# Side-chain substitutions in an antibody Fv against a bacterial plasmid stabilization protein

Target sequence: MEQKRFEVIFSPSAQKDLEKLEVDKALQLATDIKIYLETSPFPFGKTRIKKLTNFDPPLYRLRSGVFRIYYRIHPKEVIVLAITHKKNSEKFLKKFR

Starting Fv, with each chain numbered sequentially: VH: QVQLVQSGAEVKKPGASVKVSCKASGYTVGIFLTHWVRQAPGQGLEYMGWIYFNKDKTNYAQKFQGRVTMTRDTSISTVYMEVRRLRSDDTAVYYCATQTPLGLVWGQGTLVTVSS VL: DIVMTQSPSSLSASVGDRVTITCRASQNIGYNLHWYQHEPGKAPKLLIYAASRLEGGVTSRFSGSGSGTDFTLTISTLQPEDFATYYCLQTNVLTLTFGGGTKVDIK

A model of the two together, with the target as the first chain:
Amino acid sequence: MEQKRFEVIFSPSAQKDLEKLEVDKALQLATDIKIYLETSPFPFGKTRIKKLTNFDPPLYRLRSGVFRIYYRIHPKEVIVLAITHKKNSEKFLKKFR
Amino acid sequence: QVQLVQSGAEVKKPGASVKVSCKASGYTVGIFLTHWVRQAPGQGLEYMGWIYFNKDKTNYAQKFQGRVTMTRDTSISTVYMEVRRLRSDDTAVYYCATQTPLGLVWGQGTLVTVSS
Amino acid sequence: DIVMTQSPSSLSASVGDRVTITCRASQNIGYNLHWYQHEPGKAPKLLIYAASRLEGGVTSRFSGSGSGTDFTLTISTLQPEDFATYYCLQTNVLTLTFGGGTKVDIK
């Protein structure tokens, strides 16, 4: 059964984040982005996806290995805003505001 | 959506070179490398190698080392694949496939015919 | 290089048949296996990605299963538009490698 699919859009900053990665890591990350963000971007009991409080509009985070993908959900699209290493996540979130 | 348009069909003689272009246009999703694949008549898909878009980095399948050169022009979102010292068995349809964060996007193919 | 052994190399089937195609990888590739439909003169068309995920816009008659080394593409009810050649593609390791293809013919 076909589910609702979101168009996944990368901000210029997120595109640069992805382009900095070694090709093998970028391919692995892209696979997870496609698996989750095209069809299942909401947390709904998933441990890999978290809705972050303290953001308006809501900010979501997908976990993929050591990487964190930050995005927002719109009615027909998911906008990826940044990709960070887990060790840089807190620093990123403080600046994102 | 990213769309890939390849240069047109070419007819070449043995010993010549051919340079096929692959231009990306439309919605940009972060093009980070382009693969080249060919299919000779009656054969399966054969991988040739890849070129990284944001770095000067390439990798060629062993069969093509020394005869194939891939280059890029990032200002026009285009990659090139050149095969030198063409032989009749290089007759094939050549495809570019650009890696995006959402998977591979394929060009329409370029027929290269090598004949006397 | 990872060798992808695809079988059968060809098969004949009728509209309405259930068709099963397999690929075996020479080493563990996790779920990094994708299925393509290809007609000569056209670009390959992605059907299934990450072993079992249906690509958007692709009919649910196609399904994929497997992980690690053994993978299967299934067409539940073959339709006239499904007569084509099918390829598996592994993306676990660069250089990418295709299976040898499976030509699905009428009859």

All structures and binding effects described here were computed, and none was measured.

## Light-chain Y49N

Adding Y49N to the starting design, the first template, was predicted to make binding far weaker. This framework tyrosine had rested against K34 and I35 on a target helix, whereas asparagine only grazed target R5 and K34. Heavy-chain L102 and light-chain L94 also lost their packing on target V8 and V23, respectively, although light-chain R53 gained a salt bridge to target E38. A small amide apparently could not replace the ring's broad nonpolar face.

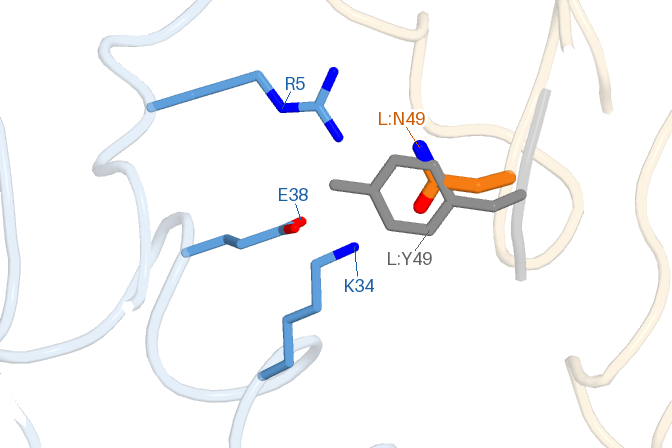
Light-chain Y49N near target R5, K34 and E38, with the old binder laid onto the new pose (old side chain gray, new one orange, target residues blue). These views use one predicted model apiece and draw its polar contacts as dashes; a bond that most other predictions lack is treated as absent in the text.

## Light-chain R53T

Relative to the template, R53T was expected to be highly detrimental to binding. The CDR-L2 arginine had packed on target I35 and hydrogen-bonded to its backbone and to T39. Threonine exchanged all of this for a hydrogen bond to target R5, perhaps because it was too short to reach I35. The template was retained.

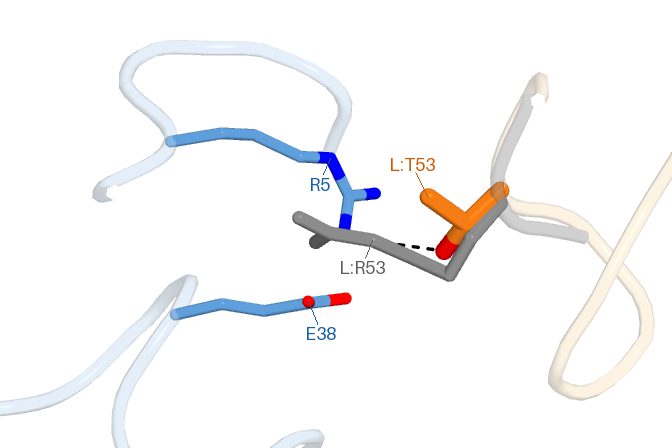
Light-chain R53T near target R5 and E38, with the old binder superposed on the new pose.

## Light-chain R53H

The R53H mutant was predicted to bind better than the template, and replaced it. Histidine also gave up the arginine's hydrogen bonds, but it stayed packed on target I35, and light-chain N32 gained a hydrogen bond to target Q28. Taken with the threonine result, this suggested that covering I35 mattered more than those bonds or a full positive charge.

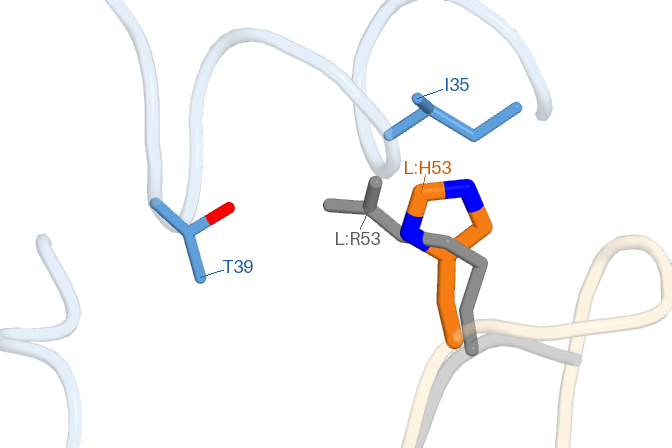
Light-chain R53H with target I35 and T39.

## Light-chain T91E

T91E gave a much worse binder in the prediction and was discarded. The CDR-L3 threonine had only brushed target L27, and glutamate found no stable partner. Light-chain Y31 and N32 lost their hydrogen bonds to target Q28, and Y31 came off target T31. An unpaired carboxylate near a leucine is costly to shield from water, and here it may also have unsettled CDR-L1.

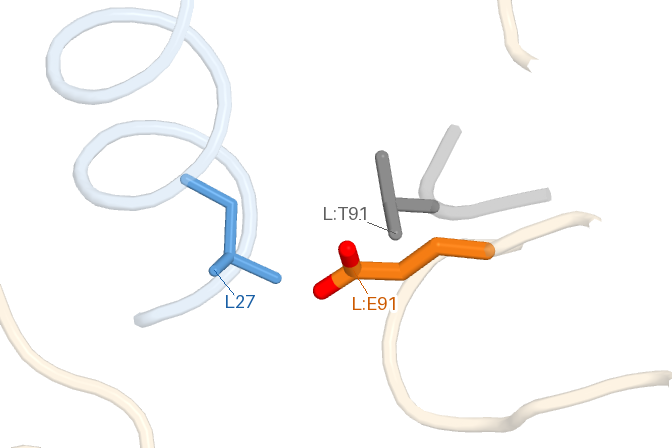
Light-chain T91E with target L27.

## Light-chain Y31R

With Y31R included, the binder was expected to underperform the template, which stayed in place. The CDR-L1 tyrosine had packed on target T31 and I35 and hydrogen-bonded to Q28 and D32. Arginine held no lasting contact, even with the acidic D32 available. The pose shifted, and light-chain Y49 lost its packing on I35. A flexible, charged side chain seemed ill suited to this partly nonpolar patch.

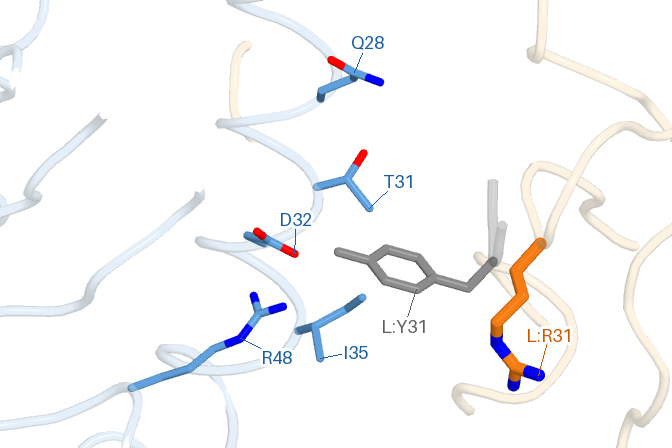
Light-chain Y31R with target Q28, T31, D32, I35 and R48.

## Heavy-chain P101K

Adding P101K made no real difference to predicted binding, and it was not kept. The CDR-H3 proline had lain against target F10 and L18, while lysine retained only F10. Its methylene groups plausibly supplied enough nonpolar surface to stand in for the ring.

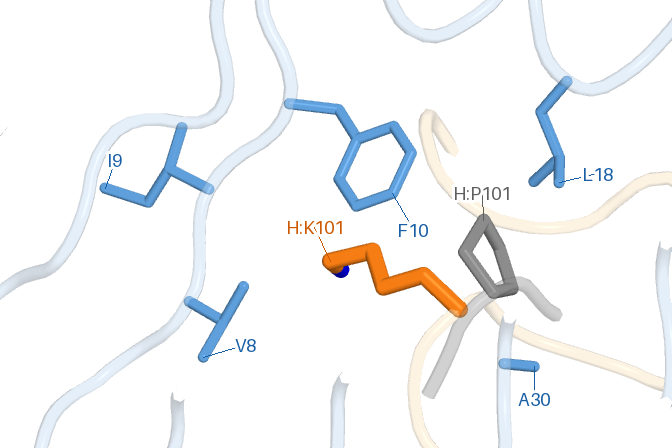
Heavy-chain P101K with target V8, I9, F10, L18 and A30.

## Light-chain Y31H

Y31H was computed to be detrimental to binding relative to the template, and was dropped. Like arginine, histidine sustained neither the tyrosine's packing on target T31 and I35 nor its hydrogen bonds to Q28 and D32. Aromaticity alone appeared insufficient in a smaller, more polar ring.

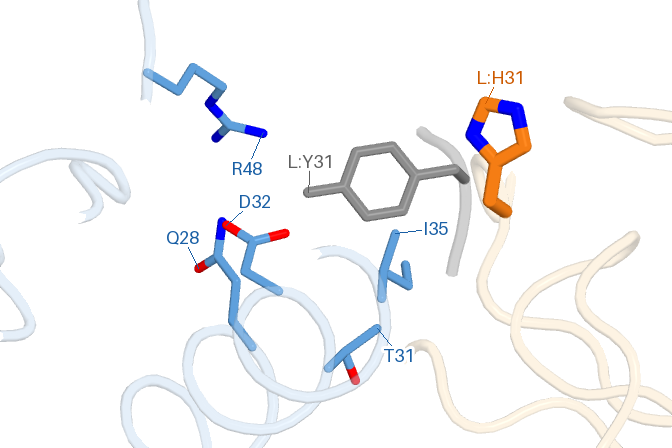
Light-chain Y31H with target Q28, T31, D32, I35 and R48.

## Light-chain E55W

The E55W mutant was predicted to bind far worse than the template and was set aside. The CDR-L2 glutamate had formed a salt bridge with target K34, while lying close to the like-charged E38. Tryptophan removed both the attraction and the repulsion and made only slight contact with K34. Packing also lapsed between heavy-chain L102 and target V8, light-chain Y31 and target T31, and light-chain Y49 and target I35. The bulky indole may thus have disturbed the surrounding interface as well.

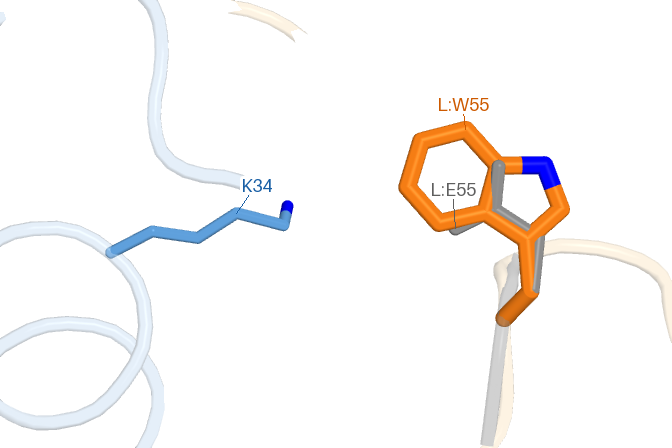
Light-chain E55W near target K34, with the old binder superposed on the new pose.

## Heavy-chain F32K

F32K produced essentially no change in predicted binding, so the template stood. The CDR-H1 phenylalanine had packed on target L18 and A26, whereas lysine merely skimmed E19. Heavy-chain I31 took up contact with A26, which may have offset the loss of the ring.

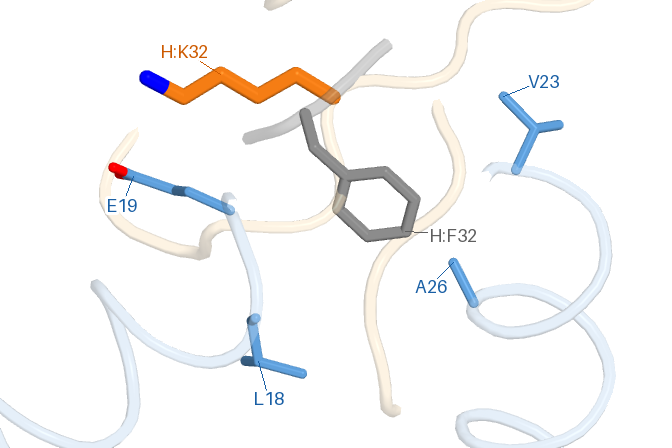
Heavy-chain F32K with target L18, E19, V23 and A26.

## Light-chain E55D

With E55D in place, the binder was expected to fall short of the template, and the glutamate was kept. Aspartate preserved the salt bridge to target K34 and no longer lay close to E38, so the contacts did not explain the decline. Being shorter by a methylene group, it may have met the lysine with poorer geometry.

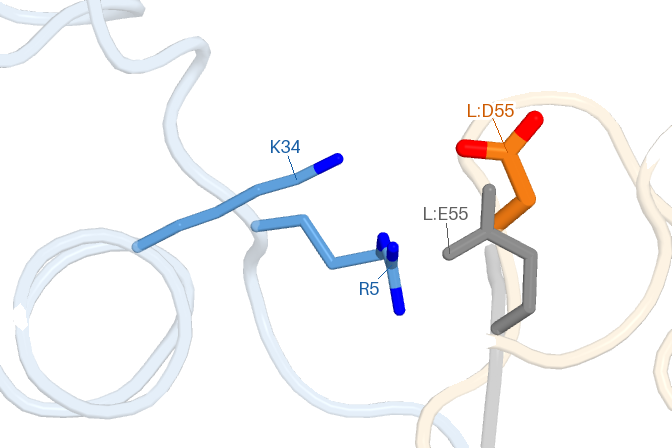
Light-chain E55D with target R5 and K34.

## Heavy-chain F32S

Introducing F32S left modelled binding about the same, and it was not adopted. Serine lost the packing on target L18 and A26 and scarcely reached E19. Meanwhile, heavy-chain K55 gained a hydrogen bond to the E19 backbone, and heavy-chain L102 packed on target K34. Since lysine and serine were both tolerated, the phenylalanine appeared dispensable.

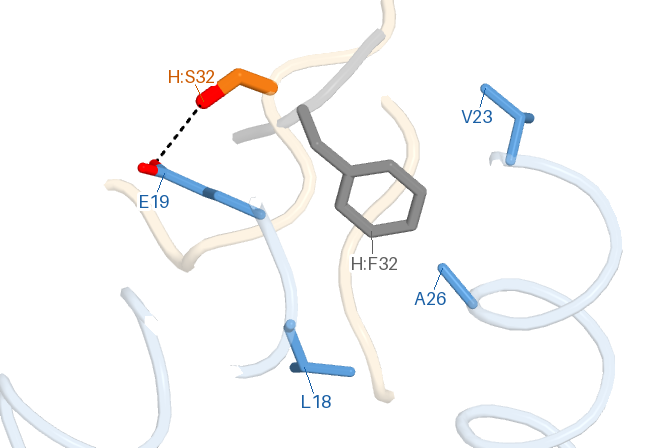
Heavy-chain F32S with target L18, E19, V23 and A26.

## Heavy-chain V29Q

V29Q was expected to be beneficial for binding, and this mutant became the template. The CDR-H1 valine had been in only marginal contact with target Q15. The longer glutamine hydrogen-bonded to the backbone of F10, on a target strand. Heavy-chain I31 gained a backbone hydrogen bond to Q15, and heavy-chain N54 and L102 packed on target E19 and K34, respectively, although heavy-chain P101 left target L18. An amide pairs well with exposed strand backbone and may have helped to seat the loop.

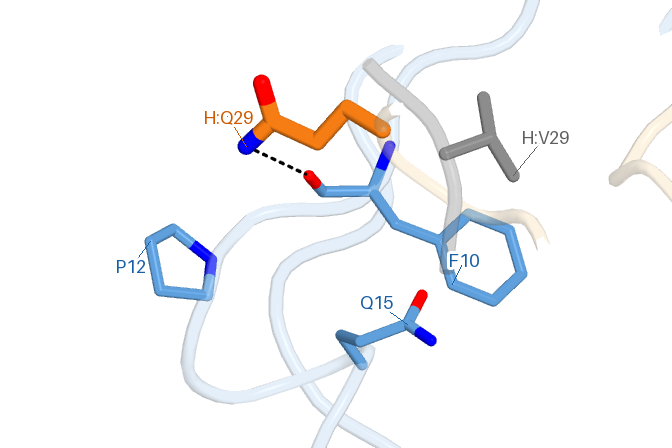
Heavy-chain V29Q with target F10, P12 and Q15.

## Heavy-chain G30D

Relative to the new template, the G30D mutant was predicted to bind worse, and it went no further. The CDR-H1 glycine had hydrogen-bonded to target Q15 through its backbone, but aspartate made only glancing contact there. Heavy-chain N54 came off target E19, and the hydrogen bonds to target Q28 passed from light-chain Y31 and N32 to light-chain N92. The loop may have needed glycine's small size or flexibility to approach Q15.

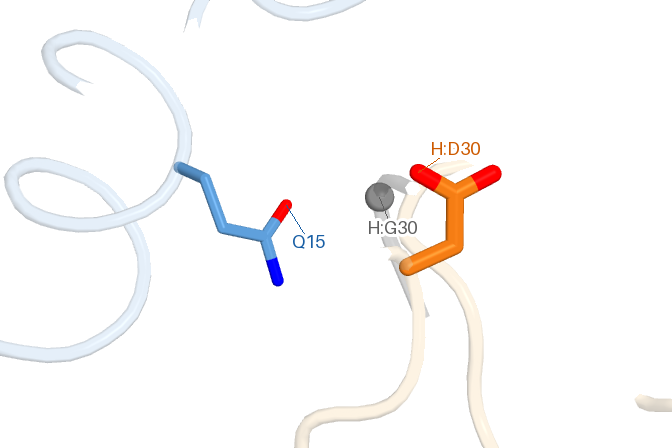
Heavy-chain G30D with target Q15.

## Light-chain L94S

L94S yielded a better binder by prediction and was carried into the template. Serine kept this CDR-L3 position's backbone hydrogen bond to target D24 but gave up the leucine's packing on V23 and L27. Heavy-chain Y52 and Q99 also lost contact with V23 and L27, respectively. In exchange, light-chain Y31 traded its hydrogen bond to target Q28 for one to R48 and packed on D32, while light-chain N32 hydrogen-bonded to target T31. The smaller side chain may have let CDR-L1 settle more favorably against the helix.

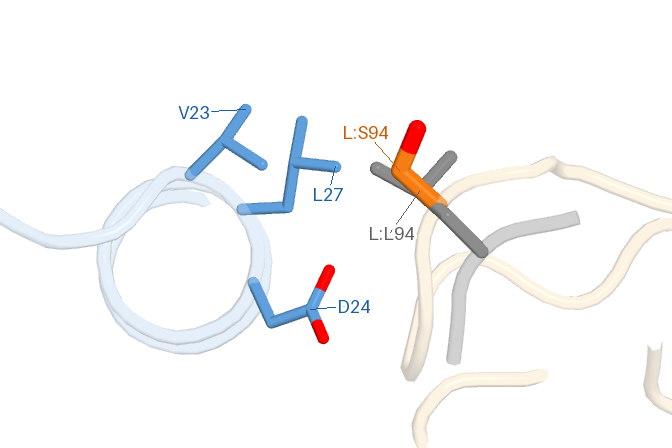
Light-chain L94S with target V23, D24 and L27.

## Light-chain Y31L

With Y31L included, the binder was expected to track the template closely, and the tyrosine was retained. That tyrosine had packed on target T31, D32 and I35 and hydrogen-bonded to D32 and R48. Leucine touched T31 and I35 only lightly, while heavy-chain Q99 regained target L27. The contacts did not readily explain so small an effect. A nonpolar residue may have suited the site better than arginine or histidine, although those were tested on an earlier template.

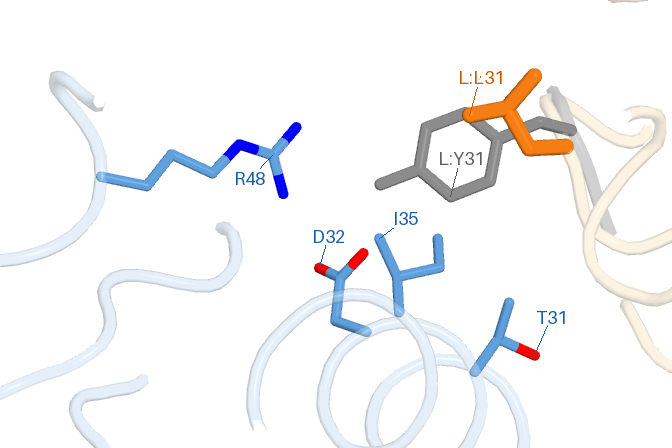
Light-chain Y31L with target T31, D32, I35 and R48.

## Light-chain E55L

Adding E55L was predicted to weaken binding, so it was not retained. Leucine lost the salt bridge and only brushed target K34. The heavy chain gained packing on target V23 and L27, but the light chain lost contacts with target Q28, T31 and D32. Together, tryptophan, aspartate and leucine suggested that this position needed both the charge and the reach of glutamate.

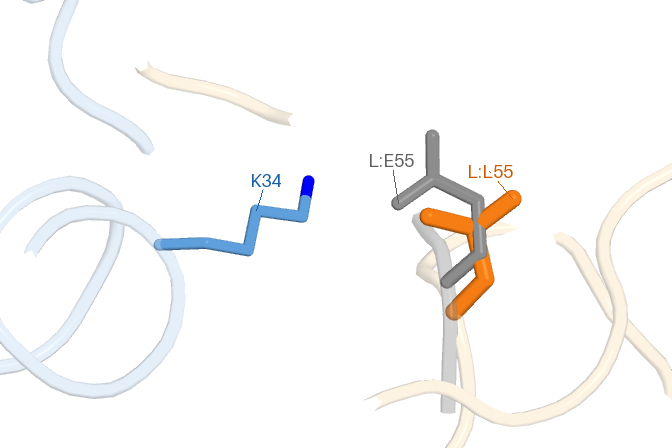
Light-chain E55L with target K34.

## The resulting design

The best design combined heavy-chain V29Q with light-chain R53H and L94S. It was predicted to bind far better than the starting Fv, with a confidently modelled interface.

Final sequences: VH: QVQLVQSGAEVKKPGASVKVSCKASGYTQGIFLTHWVRQAPGQGLEYMGWIYFNKDKTNYAQKFQGRVTMTRDTSISTVYMEVRRLRSDDTAVYYCATQTPLGLVWGQGTLVTVSS VL: DIVMTQSPSSLSASVGDRVTITCRASQNIGYNLHWYQHEPGKAPKLLIYAASHLEGGVTSRFSGSGSGTDFTLTISTLQPEDFATYYCLQTNVSTLTFGGGTKVDIK

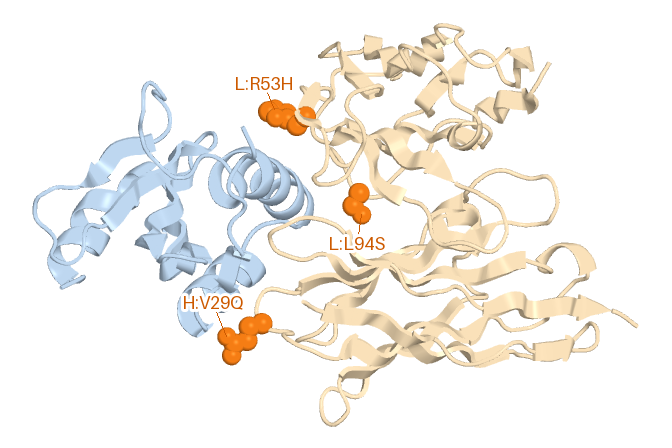
The whole final complex, with the target in pale blue, the binder in pale orange and the side chains that differ from the start as orange spheres.

## What the target wanted from a binder

The predictions pointed chiefly to the light chain's hold on the target helix around K34 and I35. They favored tyrosine at light-chain 49 to cover both residues, histidine at 53 to pack on I35, and glutamate at 55 to pair with K34. Light-chain 31, facing target T31, D32 and I35, was well served by tyrosine and tolerated leucine. At light-chain 94, a small serine that kept the backbone bond to target D24 was preferred to leucine.

In the heavy chain, the predictions favored glycine at 30 for its backbone bond to target Q15, and glutamine at 29, although its bond to target F10 was not evident in the final model. Heavy-chain 32 and 101 packed on nonpolar target residues yet accepted the replacements tried. Heavy-chain L102, against target V8 and K34, was never varied.

The predictions argued against shortening light-chain 49 or 53 to a small polar residue, shortening or neutralizing light-chain 55, and placing arginine or histidine at light-chain 31. They also disfavored acidic side chains at light-chain 91 and heavy-chain 30, where the charge found no partner.